Designing a minibinder for a cupin domain protein

The target was a cupin type-2 domain-containing protein from Eubacteriales, possibly one domain of a larger chain.

Target sequence: MNGEHIDMAQMPWTQIKPGADRITIHGEKCSAVLNRIVFGFPDYYHKHTNEQISYIVSGSCDFTVGELTYHAGQGDFIVIPSDTVHNATVTDPAGCTMLDIFSPRREEFPAGNPGWNAGNGV

Starting binder, 67 residues: GERPKATPEEIDALYAEARRKIREGFPDPEERRMNLRHAERVYLEARRTGDAEALEKLAAAGPDVPF

Predicted complex (target, then binder):
């Protein structure tokens, strides 16, 4: 199995909801997911079995993990343990872009990368 | 311009709708509890200020989240 180079300039954003766009990249054991979220997007608290590490690419948010809320800006990381309820509230009027790393893969998100869609998982 | 204030009756109706959507959309008890607590905080703020915008978004939105 070869590696994969992904030219992000050619990757379309997929609108998940009004005000929320996503690009999903699956590897063999993890996922890298870009989320681009507008200011004023509604808050929803959810959890999943995947461990998550979020990196704030641009903008800012109040990131709630369990019962604690962290103020996070560009360049910050947030670690979200497995099965821990969380939500991010965008605080920058220009929006917030986050890179979310999941392990294991977030299988419910369709792959954006061509190699994965072409059976790269073998 | 400022958004017109919502009446207490309008705010109560929006809160009932938000709670209904949360109960239907979050079958996991922990997720449901956290979202109901959030909706209550948003409701109390709307009742305090008359600004129902955040509550309207909760009442309109489905449970699907991007993260």
């Amino acid at each position: 199995m070869n590696g994969e180079h992904i030219d992000m300039a050619q990757m379309p954003w997929t609108q998940i909801k009004p005000g929320a766009d996503r690009i999903t990249i699956h590897g063999e054991k993890c996922s890298a997911v870009l989320n681009r979220i507008v200011f004023g997007f509604p808050d929803y608290y959810h959890k999943h079995t995947n461990e998550q590490i979020s990196y704030i690419v641009s903008g800012s948010c109040d990131f709630t993990v369990g019962e604690l809320t962290y103020h996070a800006g560009q360049g910050d990381f947030i670690v979200i343990p497995s099965d821990t309820v969380h939500n991010a509230t965008v605080t920058d009027p220009a929006g917030c872009t986050m890179l979310d790393i999941f392990s294991p893969r977030r299988e419910e998100f369709p792959a954006g990368n061509p190699g994965w869609n072409a059976g790269n998982g073998v | 311009g400022e958004r017109p204030k919502a009446t207490p009756e309008e705010i109560d109706a929006l809160y009932a709708e938000a709670r209904r959507k949360i109960r239907e959309g979050f079958p996991d008890p922990e997720e449901r509890r956290m979202n109901l607590r959030h909706a209550e905080r948003v409701y109390l703020e709307a009742r305090r200020t008359g600004d129902a915008e955040a509550l309207e978004k909760l009442a309109a939105a489905g449970p699907d989240v991007p993260f």

The site centred on the target's loop from G40 to H48, which mixes aromatic residues with charged D43 and K47. Nearby lay loop residues G66, E67 and V85 and strand residues including I16, K17 and I37. The binder approached with its second and third helices, a connecting loop and its tail. All structures and outcomes here were computed, so better and worse refer to predictions and not to measured affinities.

In trial 1, M34F and V42K in the binder's second helix raised predicted affinity and became the current lead. Methionine had rested against the target's Y45 and V85; the broader phenylalanine also reached G66 and E67. K42, like the valine, made no lasting contact. Wider coverage by the ring was a plausible cause, though the substitutions were not separated.

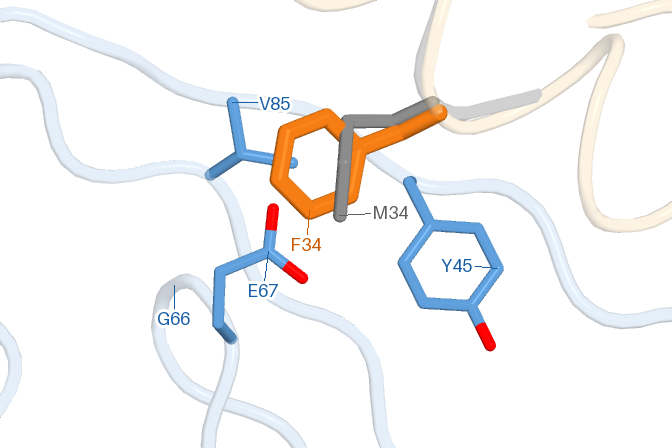
M34F beside the target's Y45, G66, E67 and V85, with the old side chain gray, the new one orange and target residues blue. The close-ups each come from a single predicted structure, whose polar contacts are dashed; the description keeps to bonds found in a majority of the models.

Trial 2, A60E in the third helix, left predicted affinity essentially unchanged and was not kept. Neither side chain engaged the target.

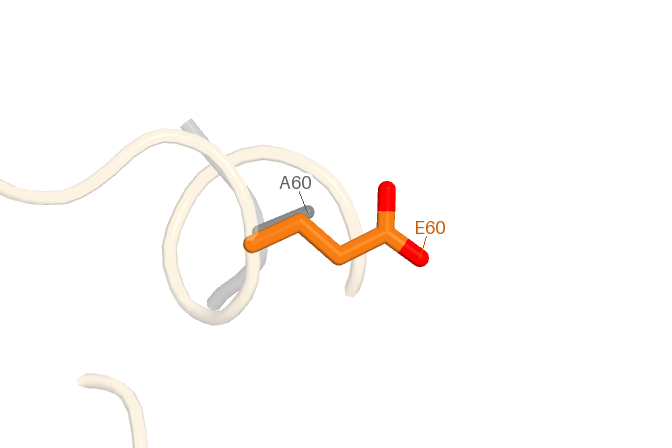
A60E, with no target residue near enough to draw.

Trial 3 combined F26L, D28Y and R37Y, and predicted affinity fell sharply. The variant could not be placed reliably on the target. In the current lead, F26 lay against the target's Y44, while D28 and R37 formed salt bridges with its K47 and E67. Tyrosine could replace neither charge, which may explain the loss.

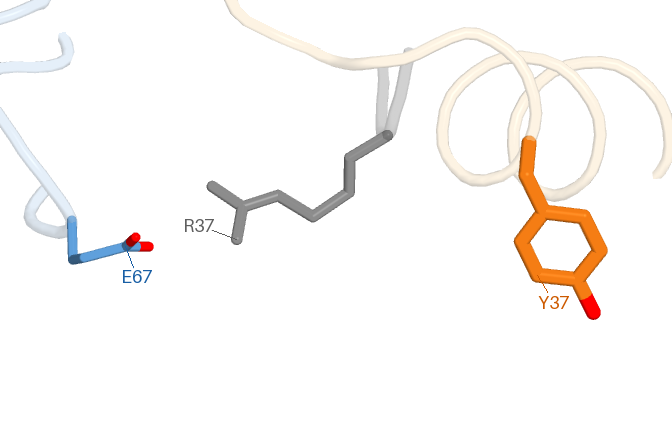
R37Y near the target's E67, overlaid on the earlier design's pose.

N35S and V65A, in trial 4, were expected to hurt badly, and again the binding geometry was uncertain. The binder's N35 had hydrogen-bonded to the backbone of the target's Y45, and its V65 had touched Y44 and H46. Both replacements were shorter and perhaps could not reach those partners.

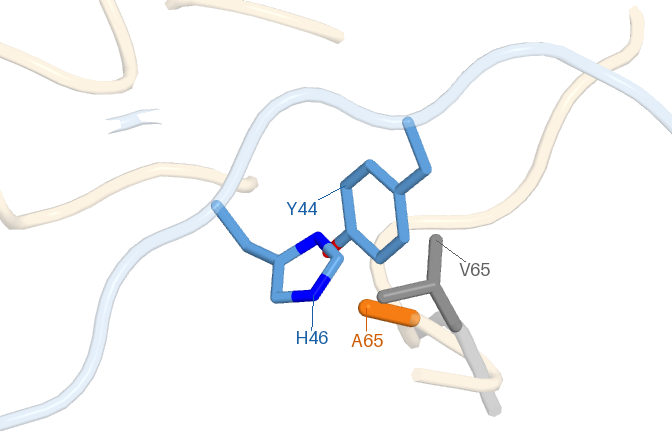
V65A with the target's Y44 and H46.

With E30D, F34N, R37N and P66A in trial 5, predicted affinity dropped steeply. D30 still paired with the target's K47 but left V85, N34 gave up G66 and E67, and N37 lost the salt bridge to E67. In the tail, A66 traded the target's A20 and F41 for F109 and a backbone hydrogen bond to R22. Shortening the helix side chains probably cost more than the tail recovered.

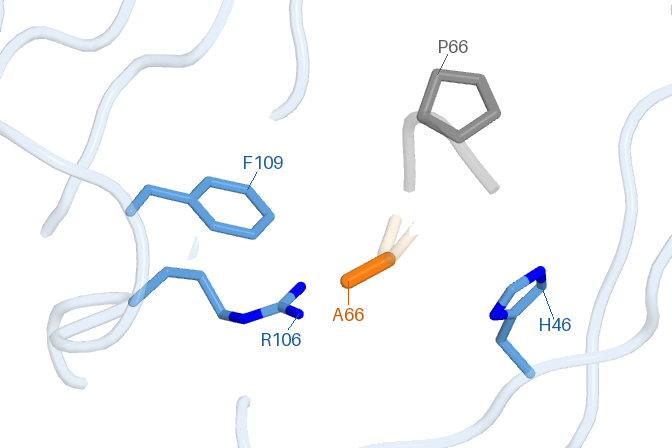
P66A with the target's H46, R106 and F109, the old binder overlaid on the new pose.

Trial 6 brought R37N, H38K, L58Y and P63V, and a large fall in predicted affinity. The bridge to the target's E67 disappeared, and K38 kept Y45 but left D43, despite its complementary charge. Y58 met D43 and V63 grazed Y44, while the binder's F26 and A61 came away from Y44. No single loss could be blamed.

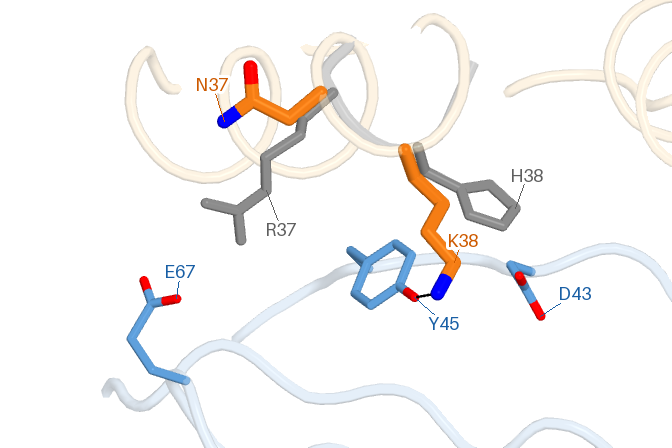
H38K and R37N with the target's D43, Y45 and E67.

In trial 7, E31Q, R37Y, K57R and L58H were expected to hurt considerably. Q31 preserved the glutamate's contacts with the target's H46 and K47, though without its charge. R57 kept a hydrogen bond to G40 but left P42, and H58 remained marginal. Y37 no longer reached E67, making that salt bridge a recurring suspect.

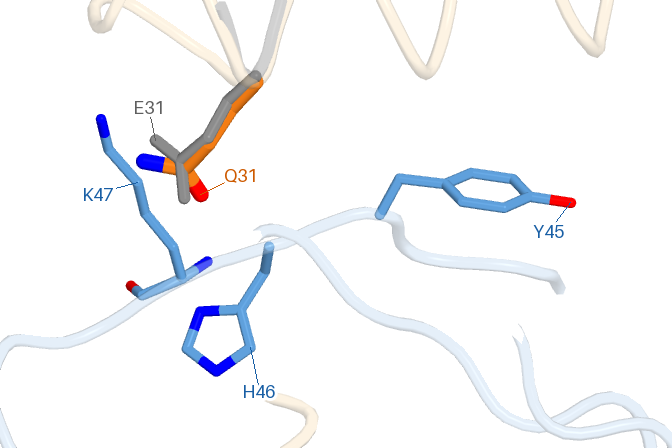
E31Q with the target's Y45, H46 and K47.

Predicted affinity fell far in trial 8, which made D28G, E30Y and E31Q. No dependable model of the complex emerged. The original acids had all gathered around the target's K47, D28 and E30 through salt bridges, so neutralizing them together probably removed an electrostatic anchor.

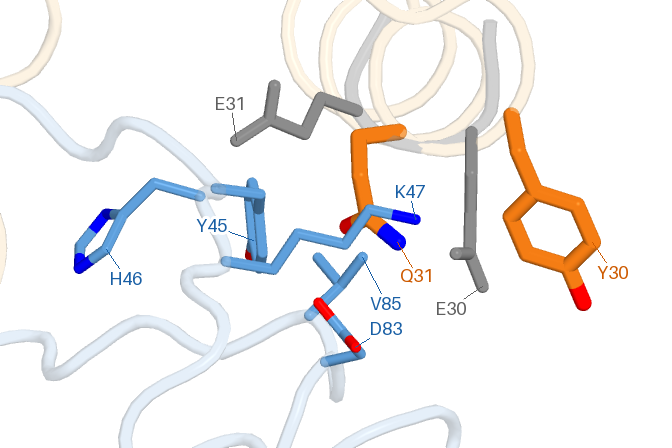
E31Q and E30Y with the target's Y45, H46, K47, D83 and V85, overlaid on the earlier design's pose.

Trial 9, with F34R, K57R and G62A, made little difference to predicted affinity and was not adopted. R34 left the target's V85 but hydrogen-bonded to Y45 and the G66 backbone and formed a salt bridge with E67. R57 lost its hydrogen bond to G40, and the backbone at binder position 62 switched from Y44 to K17. Gains and losses may have cancelled.

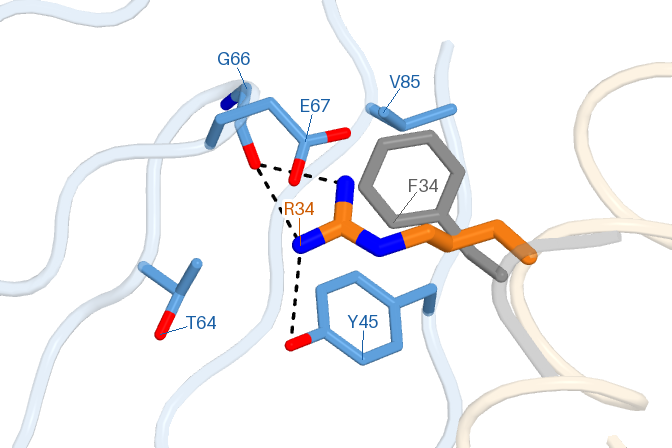
F34R with the target's Y45, T64, G66, E67 and V85.

F34H alone, in trial 10, lowered predicted affinity. Histidine retained the target's Y45 and V85 and hydrogen-bonded to E67, but lost G66. Reach seemed to matter here: phenylalanine and arginine both extended to G66, whereas methionine, asparagine and histidine did not.

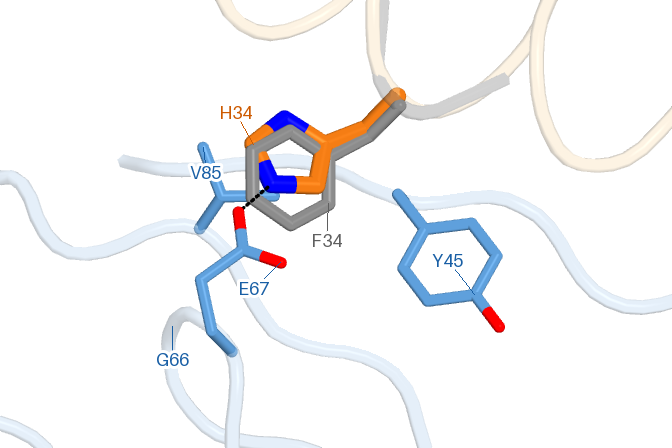
F34H with the target's Y45, G66, E67 and V85.

Trial 11 made H38N in the second helix; predicted affinity rose, and the variant became the current lead. Asparagine stayed against the target's Y45 but withdrew from D43, which now formed a salt bridge with the binder's K42. The smaller side chain may have made room, although that bridge had also appeared in trials 7 and 9 without a net gain.

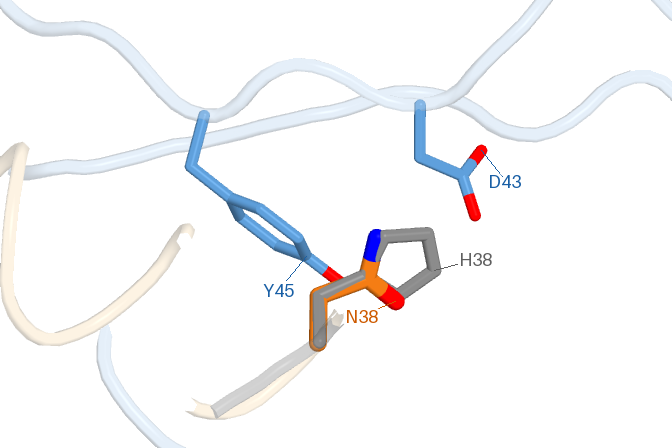
H38N with the target's D43 and Y45.

L44E, E53A and V65L in trial 12 were expected to help and were carried forward. Binder positions 44 and 53 had no stable contact before or after. In the tail, valine had touched the target's Y44 and H46; leucine lay against K17, F41 and Y44, with a backbone hydrogen bond to Y44. The longer hydrophobic side chain was the likeliest contributor, though it was not tested alone.

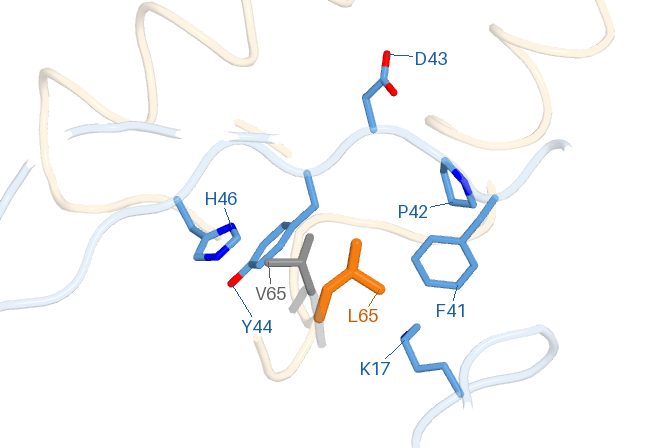
V65L with the target's K17, F41, P42, D43, Y44 and H46.

Trial 13 introduced E31W, R37H, L58R and P66S, and predicted affinity fell heavily. The binder's position could not be resolved with any certainty. The substitutions put a bulky ring beside the target's H46 and K47, removed the arginine paired with E67, added charge near P42 and D43, and replaced the proline resting on I16. Any of these could have contributed.

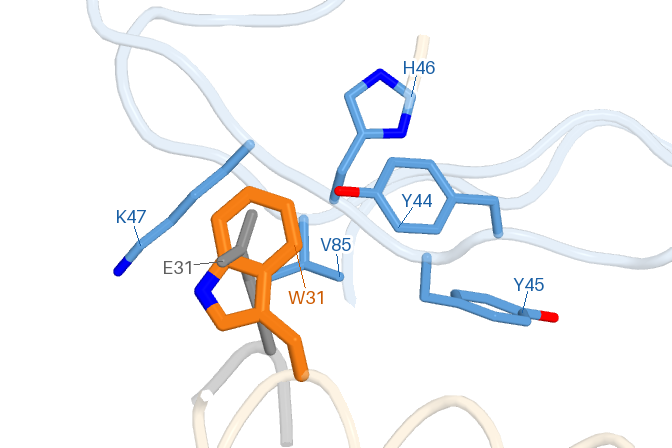
E31W with the target's Y44, Y45, H46, K47 and V85.

A61M, at the end of the third helix, left predicted affinity about level in trial 14 and was set aside. Methionine touched the target's P42 just as alanine had, so its length found no new partner, and the binder's L65 slipped off F41.

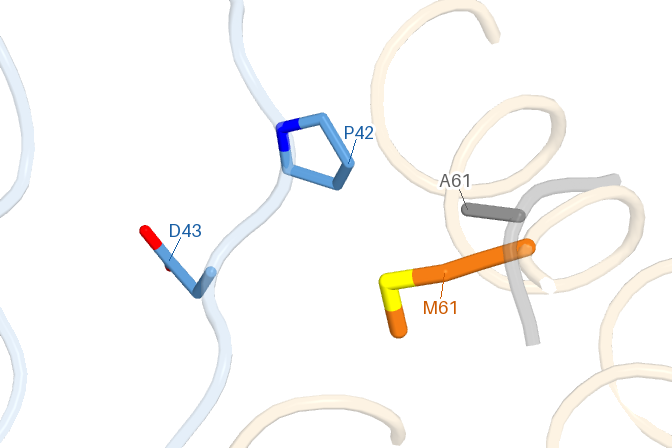
A61M with the target's P42 and D43.

In trial 15, P4R, K5E, K21I and A59I raised predicted affinity, giving a new current lead. R4 and E5 stayed clear of the target. The isoleucines, in the first and third helices, only brushed its Y44, but the binder's I22 now settled against that ring and N38 hydrogen-bonded to the D43 backbone. The added hydrophobic bulk may have firmed up the helices around Y44.

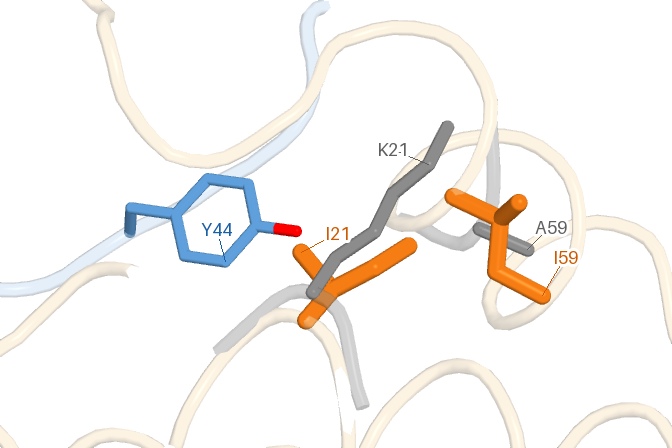
K21I and A59I with the target's Y44.

F26R and N38D, in trial 16, were expected to hurt. D38 still touched the target's Y45 but lost the hydrogen bond and placed a negative charge close to D43, probably causing repulsion. R26 stayed against Y44 as phenylalanine had, yet the binder's I22, N35 and L58 lost interactions with that residue, so either substitution could have been responsible.

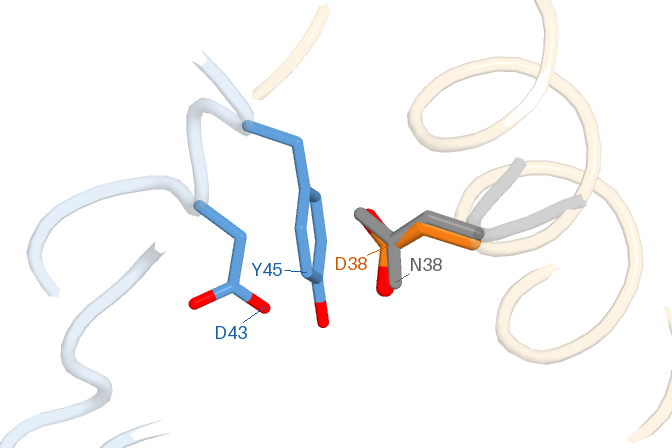
N38D with the target's D43 and Y45.

Trial 17 made I59T, and predicted affinity fell. Both side chains merely skimmed the target's Y44, so direct contact did not explain the result. Elsewhere, the binder's L65 and F67 left F41, and its R41 lost a hydrogen bond to Y45, despite new contacts from K57 and F67. Isoleucine may have supported the interface indirectly.

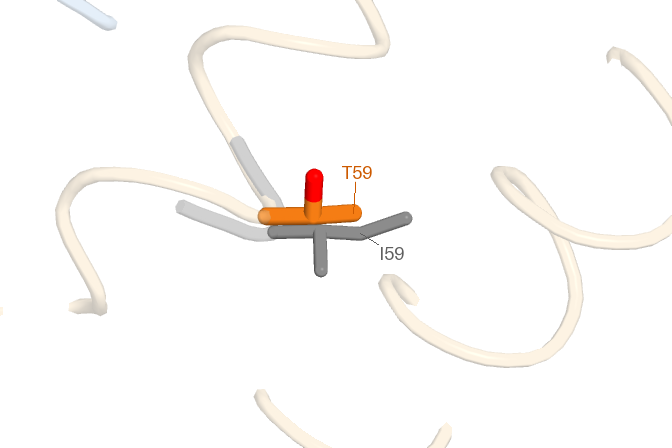
I59T, with no target residue near enough to draw.

The best design came from trial 15 and carried P4R, K5E, K21I, M34F, H38N, V42K, L44E, E53A, A59I and V65L. Its interface was confidently modelled, and its predicted affinity was far above that of the start.

Final binder: GERREATPEEIDALYAEARRIIREGFPDPEERRFNLRNAERKYEEARRTGDAAALEKLIAAGPDLPF

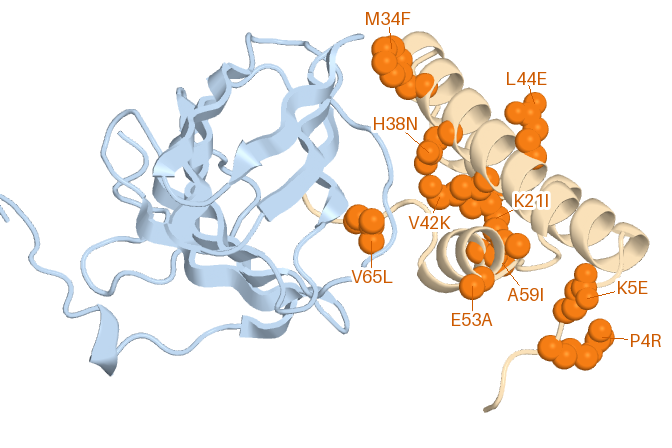
The final complex, with the target pale blue, the binder pale orange and side chains changed from the start as orange spheres.

The predictions favored a binder that enclosed the target's Y44 and Y45. Around Y44 they favored hydrophobic side chains at binder positions 22, 26, 58 and 65, with isoleucine rather than threonine at 59. Along Y45 they favored phenylalanine at 34, reaching G66 and V85, and asparagines at 35 and 38 to hydrogen-bond with the target's backbone. The tail's L65, P66 and F67 together covered the target's I16, I37 and F41.

The favored charges were complementary: acids at binder positions 28, 30 and 31 around the target's K47, arginine at 37 for E67, and lysine at 42 for D43. Every variant that replaced R37 or one of those acids had much lower predicted affinity, although each carried other substitutions too. The predictions argued against removing these charges, placing an acid beside D43, or shortening the side chains at 34, 35 and 65, and they showed no benefit from larger ones at 60 or 61.